Side-chain changes in a minibinder against a cyanobacterial protein

The target is a putative restriction endonuclease domain-containing protein from Cyanobacteriota: MPPIQSPSHLSLQDFLNYPEIQPAREYIAGKLYQKPRLKGKQERVLNRLLDQINQTGKRQKTAVAFTDLRCTFENYSIVPDISVFNWNNLPVDEKGNLVRNRALIPNWIIEFASPEDNSTRIMNNILLCLKRGSQMGWLVDVHEQKVMTFPKEEQPDLKENDDSLPIPAGLRTLSLSVSDVFHHNSLSRRE

The starting design is a 63-residue minibinder: MSARSRRWYRKILRELRQLIKRLLASRNSDEDESEADADDIDEELAWALAMYRVVLERFINRR

This is the structural model for those sequences.
Amino acid sequence: MPPIQSPSHLSLQDFLNYPEIQPAREYIAGKLYQKPRLKGKQERVLNRLLDQINQTGKRQKTAVAFTDLRCTFENYSIVPDISVFNWNNLPVDEKGNLVRNRALIPNWIIEFASPEDNSTRIMNNILLCLKRGSQMGWLVDVHEQKVMTFPKEEQPDLKENDDSLPIPAGLRTLSLSVSDVFHHNSLSRRE
Amino acid sequence: MSARSRRWYRKILRELRQLIKRLLASRNSDEDESEADADDIDEELAWALAMYRVVLERFINRR
């Protein structure tokens, strides 16, 4: 029996005092959501994309990407599947550790679609970030091999096949097509 | 276009229509909303309509 919580009774601070669980819960202006669990192929695509972003971002000294990093700002607390930060905008202390008592908004948010969740709820996480300074959002559907793209101040789009994917300015040497994101060491291709 | 792909398009379009309905209902609320709250709803509505148009166009053109 699923519990129903009234949005008017739960504050962000109360939510943040709850123990972290997996899959993560998200707080959206008084409403609670549970993220779906990523599975096999999704995890592999996620991990490869994370590595590609970090490889480029480290080489250029422009960006760093995290998985499952809680991003709290205003009346929201979300956990993007991948969150990418500009190197100069990371809230880090003198030792390089992330300072968690500040608003944390990624420059590029990447979320994976799941049949367990409504796609527009995930799109809303992307829009929340764009309103607060994020420059790019992706909604990745591994099953359908499609990427919905949400560049700040531009029209959203649906990318598929060999379409080029928009990449934030700080990672412009990273060039990816939809095929690059999904098409990898497929056994049916090489063997 | 495969039957599964067609079903995916219909699902996304249905979800976007439902979101647009909720945003329109929120916009027409007579509660004490600030101009900033109304602007936020209008921005959300604009991107939802834009995404709906993109998905619908792709569905009709059967890419």

All structures and binding outcomes here are computed predictions, not assay measurements.

The binder lays two helices on the target. Residues named below with numbers up to 63 are the binder's, and all higher numbers are the target's. The site includes a helix running from Ser119 to Lys131, strands carrying Asp141, Lys146, Met148, Phe150, Asp157 and Leu158, and nearby loops. From binder helix 1, Trp8, Tyr9 and Ile12 meet the strands, while Glu15, Leu16 and Leu19 meet the start of the target helix. Binder helix 2 runs from Glu44, beside Lys131, past Trp47 and Met51 to Arg58, beside Asp157.

Each variant is made from and compared with the template, the best design so far.

1. Leu16→Phe, Glu44→Val, Met51→Leu and Arg63→Glu likely make a looser binder than the template. Phe16 keeps Thr120 and adds Met123, but Leu51 no longer reaches Met148. Val44 still rests on Leu127, while the salt bridge to Lys131 passes to Asp40. Position 63 has no lasting contact either way. Poorer packing over the strands may contribute, though no change is isolated. The template stays.

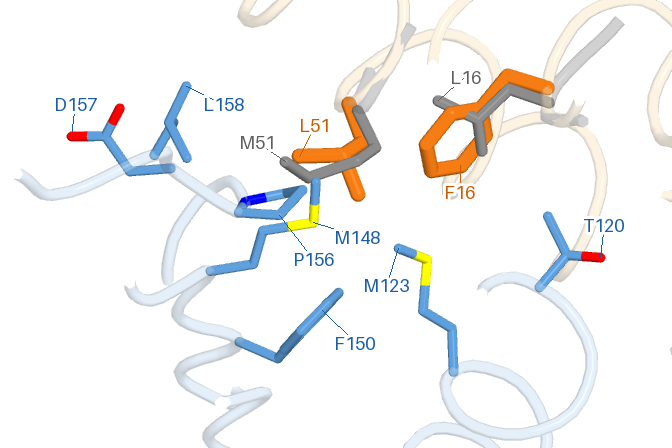
Met51→Leu and Leu16→Phe near Thr120, Met123, Met148 and Phe150, with old side chains gray, new ones orange and target residues blue. Only one of the repeated predictions is pictured each time, with dashes for its possible hydrogen bonds; the text follows the consensus of the predictions, so the two can differ.

2. For Arg4→Glu, Tyr9→Arg, Leu19→Thr and Val54→Ala, the predicted binding outlook is strongly negative. The variant cannot be placed reliably, so only the old contacts offer clues. Arg4 hydrogen-bonds to His143, Tyr9 lies against Lys146 and Leu158, Leu19 touches Thr120, and Val54 touches Asp157. Glu4 near Glu144 and Arg9 near Lys146 could both bring like charges together. None of the changes is kept.

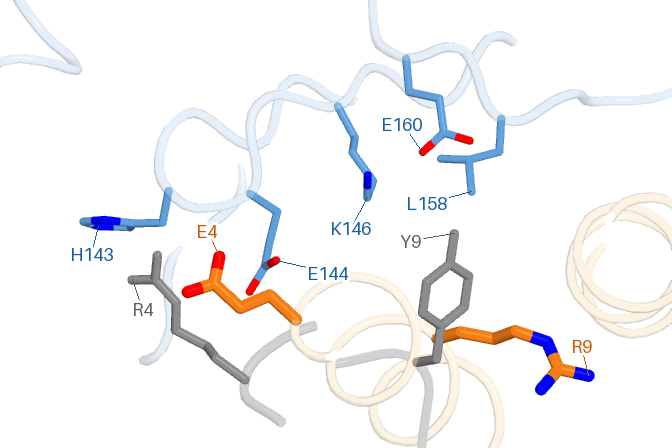
Tyr9→Arg and Arg4→Glu beside target His143, Glu144, Lys146 and Leu158.

3. In this binder, Glu15→Asp is predicted to boost binding greatly. Shorter by one methylene, Asp15 keeps the contact with Asn118 and the hydrogen bond to the Ser119 backbone, and its own backbone now bonds to Thr120. Gln18 also bonds to Thr120 and Leu19 reaches Asn124, although Trp8 leaves Met148 and Leu16 leaves Thr120. A carboxylate suits the exposed backbone amides at the start of a helix, and the shorter one may seat binder helix 1 more snugly. This variant becomes the template.

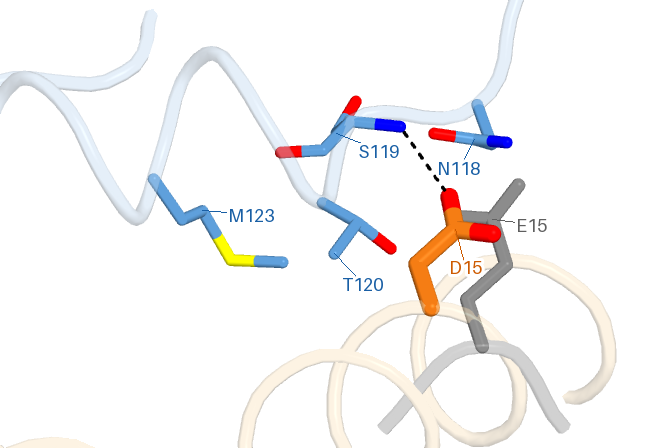
Glu15→Asp beside target Asn118, Ser119, Thr120 and Met123.

4. Modeling suggests that Tyr9→Leu, Leu16→Glu, Leu19→Val and Leu23→Pro greatly loosen binding. No dependable pose emerges. In the template, Tyr9 meets Leu158, Leu16 meets Met123, Leu19 meets Thr120 and Asn124, and Leu23 grazes the target helix. Glu16 would put a charge against nonpolar Met123, and proline, lacking an amide hydrogen, could distort helix 1. The template stays.

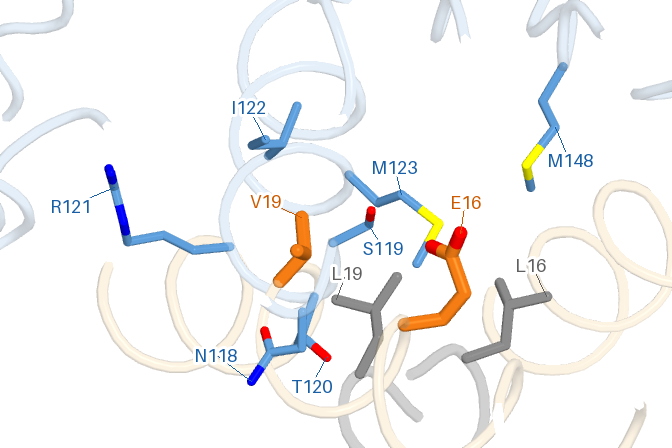
Leu16→Glu and Leu19→Val, laid onto the template's pose, near target Ser119, Thr120 and Met123.

5. Arg58→Lys likely makes the binder neither tighter nor looser. Lys58 still leans on Leu158, but loses arginine's hydrogen bond to that residue's backbone and its salt bridges with Asp157 and Glu160. Those links apparently add little here, perhaps because water competes for them. Arg58 stays in the template.

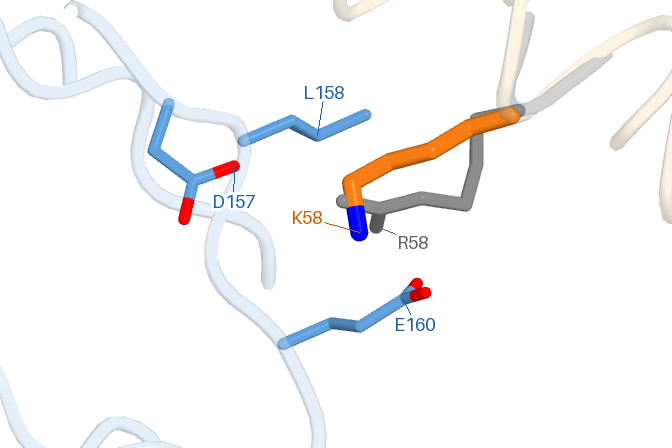
Arg58→Lys beside target Asp157, Leu158 and Glu160.

6. For Lys11→His, Asp15→Gln, Asp40→Glu and Glu44→Trp, the computed outlook is strongly negative. His11 loses lysine's hydrogen bond to the Asp117 backbone. Gln15 still bonds to Ser119, but the Asn118 contact goes, as do the Thr120 bonds from positions 15 and 18. Trp44 covers Asn124, Leu127 and Leu128, Glu43 takes over the Lys131 salt bridge, and Glu40 only brushes the target. The disturbance around Thr120 is a plausible cause, and the changes are dropped.

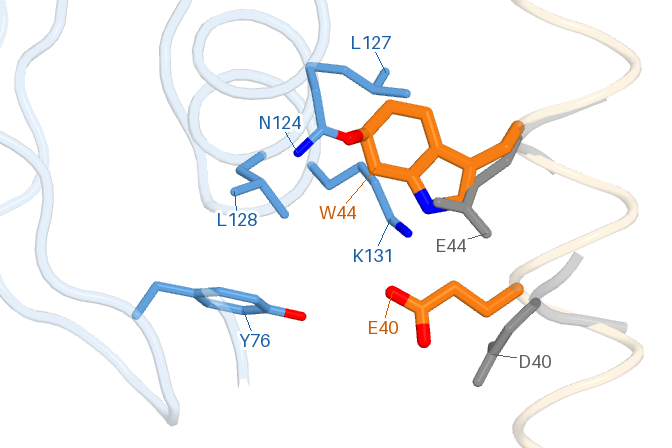
Glu44→Trp and Asp40→Glu, with the template laid onto the new pose, near target Asn124, Leu127, Leu128 and Lys131.

7. In this binder, Arg4→His, Tyr9→Met, Lys11→Asn and Arg58→His are expected to reduce binding sharply. The new pose is too uncertain to read. In the template, Arg4 pairs with Glu144, Lys11 bonds to the Asp117 backbone, Arg58 pairs with Asp157 and Glu160, and Tyr9 covers Leu158. Removing so much positive charge beside acidic target residues may be costly. The template stays.

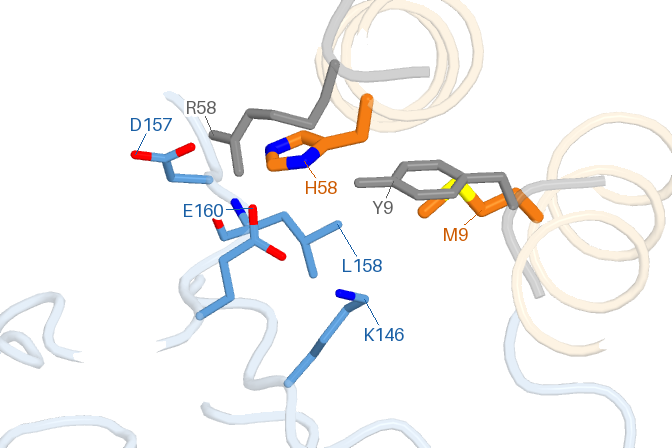
Arg58→His and Tyr9→Met near target Lys146, Asp157, Leu158 and Glu160.

8. Modeling suggests that Arg4→Asn, Asp15→Glu, Leu19→Met and Arg58→Tyr greatly loosen binding. Again there is no trustworthy placement. Two salt-bridging arginines disappear, while longer side chains replace Asp15 and Leu19 beside Thr120. Glu15 reverses the change of variant 3 and probably contributes, but its share is unknown. Nothing carries forward.

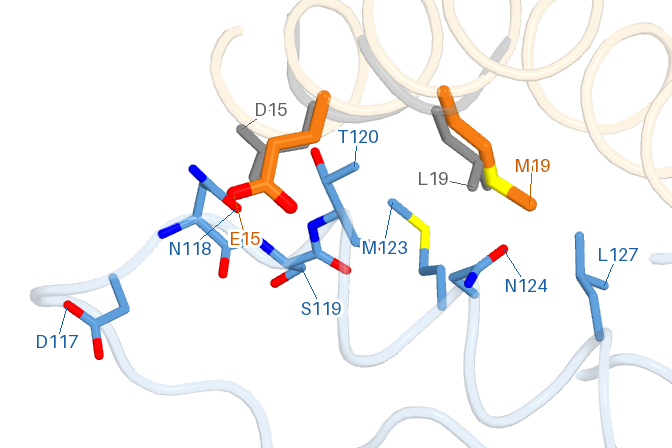
Asp15→Glu and Leu19→Met, laid onto the template's pose, near target Asn118, Ser119, Thr120 and Asn124.

9. Lys11→Arg, Asp15→Glu, Val54→Lys and Glu57→Ser likely leave the binder about as tight as the template. Arg11 loses the Asp117 bond, Lys54 adds a salt bridge to Asp157, and position 57 stays off the target. This time Glu15 keeps the bonds to both Ser119 and Thr120. That arrangement may matter more than which acid provides it, or the new salt bridge may offset a loss. The template stays.

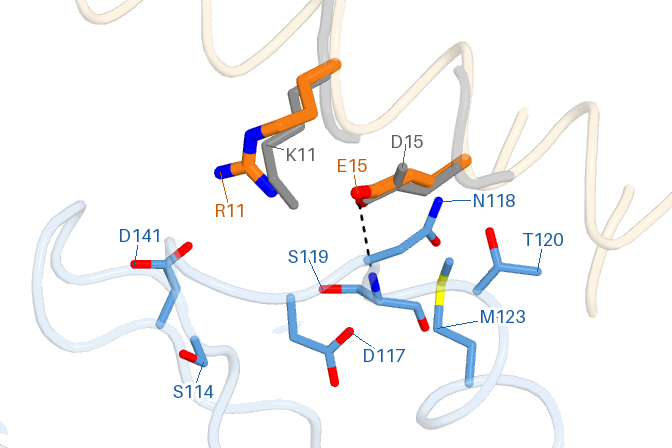
Asp15→Glu and Lys11→Arg near target Asp117, Ser119, Thr120 and Asp141.

10. For Trp8→Glu, Lys11→Arg, Leu16→Met and Arg58→His, the predicted outlook is strongly negative. No reliable complex is found. The template's Trp8 hydrogen-bonds to Asp141 and lies against Glu144, Lys146 and Leu158. Glutamate removes that ring and would set a negative charge near two acids, which is a plausible problem. The other changes put contacts with Asp117, Met123, Asp157 and Glu160 at risk. All are dropped.

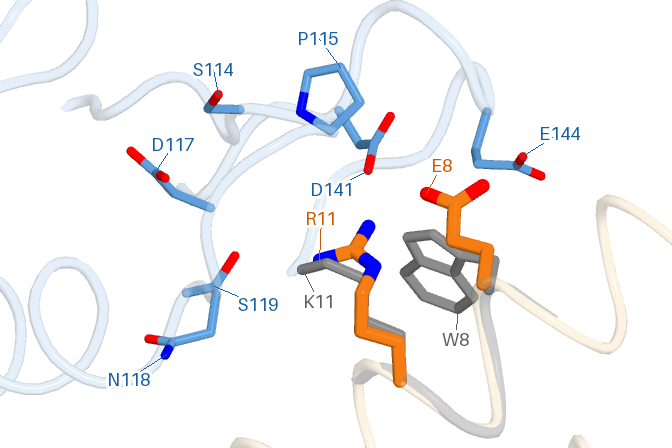
Trp8→Glu and Lys11→Arg, laid onto the template's pose, near target Asp117, Asp141 and Glu144.

11. In this binder, Ala50→Gly is not predicted to alter binding appreciably. Without its methyl group, position 50 only skims Pro156, but Trp47 gains a bond to the Lys152 backbone and Val54 reaches Leu158. These gains may balance the lost packing and glycine's low helix propensity. Ala50 stays.

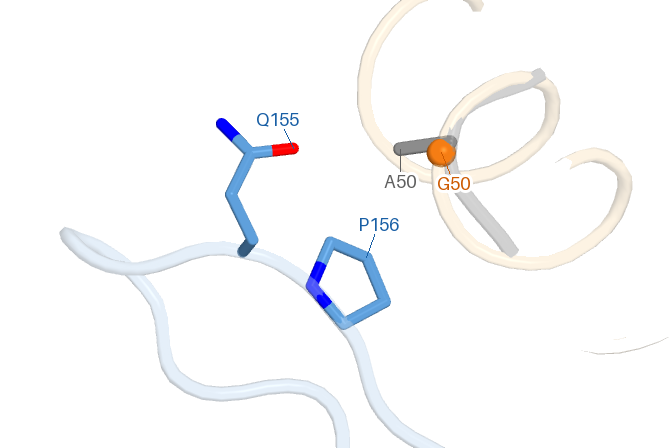
Ala50→Gly beside target Gln155 and Pro156.

12. The modeled complex suggests that Arg4→Glu, Arg7→Ala, Asp15→Glu and Arg58→Lys greatly loosen binding. Glu4 loses the His143 bond and Glu144 salt bridge, Lys58 lacks arginine's salt bridges, and position 7 has no steady contact either way. Unlike in variant 9, positions 15 and 18 both lose their bonds to Thr120. Since Lys58 alone is about neutral, positions 4 and 15 are the likelier causes. The template stays.

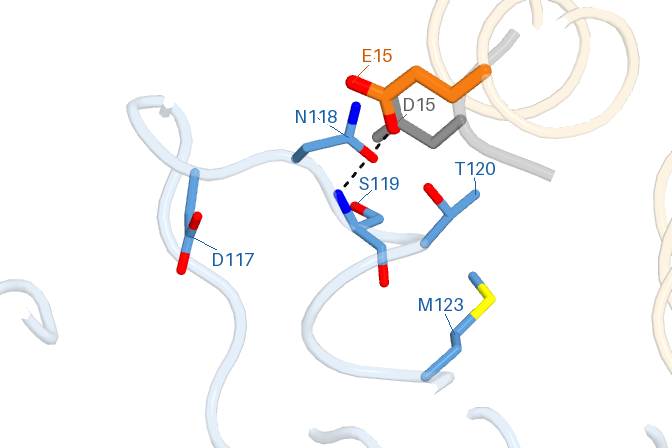
Asp15→Glu beside target Asn118, Ser119 and Thr120.

13. Asp30→Thr, Glu43→Arg, Glu44→Met and Arg58→Lys likely make a tighter binder. Met44 keeps Leu127 and Lys131 and adds Leu128, while Asp40 inherits the Lys131 salt bridge, despite nearing Glu74. Trp47 gains a bond to the Lys152 backbone. Arg43 just grazes Lys131, loop residue Thr30 stays off the target, and Lys58 keeps only its packing against Leu158. A flexible nonpolar chain plausibly suits the two target leucines, although Met44 is not tested alone. All four changes enter the template.

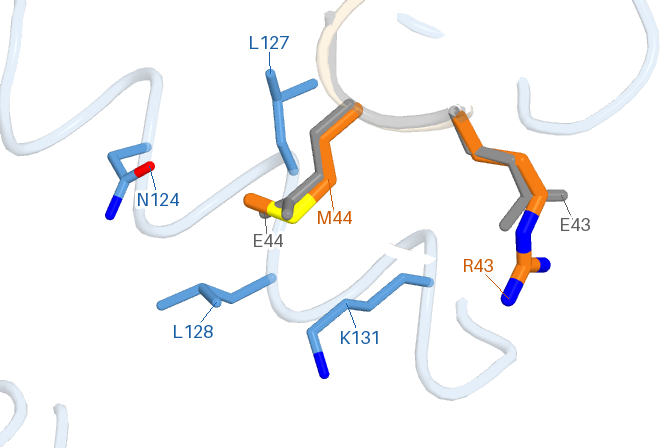
Glu44→Met and Glu43→Arg near target Asn124, Leu127, Leu128 and Lys131.

14. For Arg4→Lys, Leu16→Lys, Arg43→Pro and Met44→Leu, the computed outlook is strongly negative. The variant has no convincing pose. Lys16 would bring charge to the Met123 contact, and Pro43 could kink helix 2 just where Met44 meets Leu127 and Leu128. Lys4 might also fail to reproduce arginine's links to His143 and Glu144. The template stays.

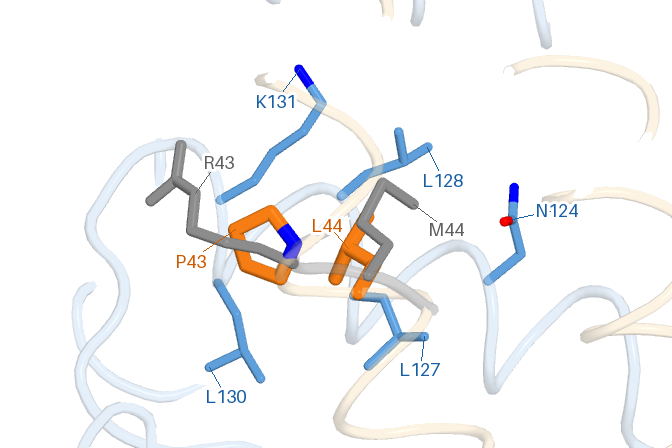
Met44→Leu and Arg43→Pro, laid onto the template's pose, near target Leu127, Leu128 and Lys131.

15. In this binder, Leu16→Tyr, Leu19→Thr, Arg43→Gln and Trp47→Leu are predicted to reduce binding. Leu47 keeps Leu127 and finds Met123, Phe150 and Pro156, but gives up Leu130, Lys131 and the Lys152 hydrogen bond. Gln43 settles against Lys131. Tyr16 and Thr19 engage Thr120, yet Asp15 loses Asn118 and Ser119, and Ile12 loses Met148. The new contacts seem not to repay those displaced, and the changes are dropped.

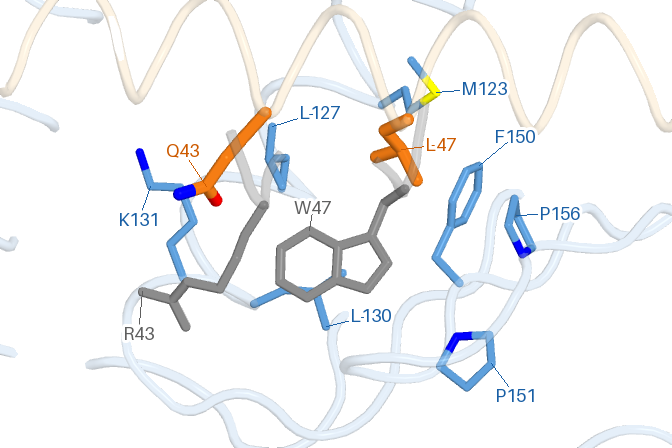
Trp47→Leu and Arg43→Gln near target Met123, Leu127, Leu130, Lys131 and Phe150.

The best design is variant 13, predicted to bind far better than the start through a confidently modeled interface. It carries Glu15→Asp, Asp30→Thr, Glu43→Arg, Glu44→Met and Arg58→Lys: MSARSRRWYRKILRDLRQLIKRLLASRNSTEDESEADADDIDRMLAWALAMYRVVLEKFINRR

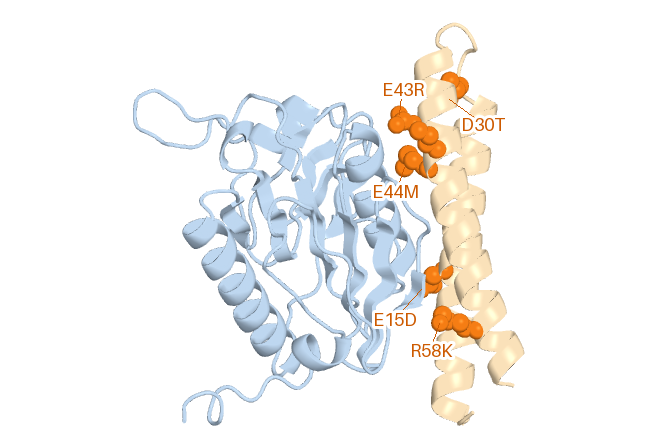
The final complex, with the target pale blue, the binder pale orange and side chains that differ from the start as orange spheres.

Against this target, the predictions most clearly favor an acid at binder position 15, preferably aspartate, that bonds to the Ser119 backbone while its own backbone and Gln18 bond to Thr120. The best design supports this with nonpolar packing: Leu16 on Met123, Met44 on Leu127 and Leu128, and Ile12 and Met51 over the strands. Trp8 and Trp47 each combine a broad ring with a hydrogen bond, while Arg4 and Asp40 complement the charges of Glu144 and Lys131. These supporting roles are inferred from contacts and combined changes. Position 58 tolerates arginine or lysine, and position 50 alanine or glycine. The predictions disfavor combinations that put a charge at 8 or 16, place proline in either helix, replace Arg4, or break the hydrogen bonds to Thr120.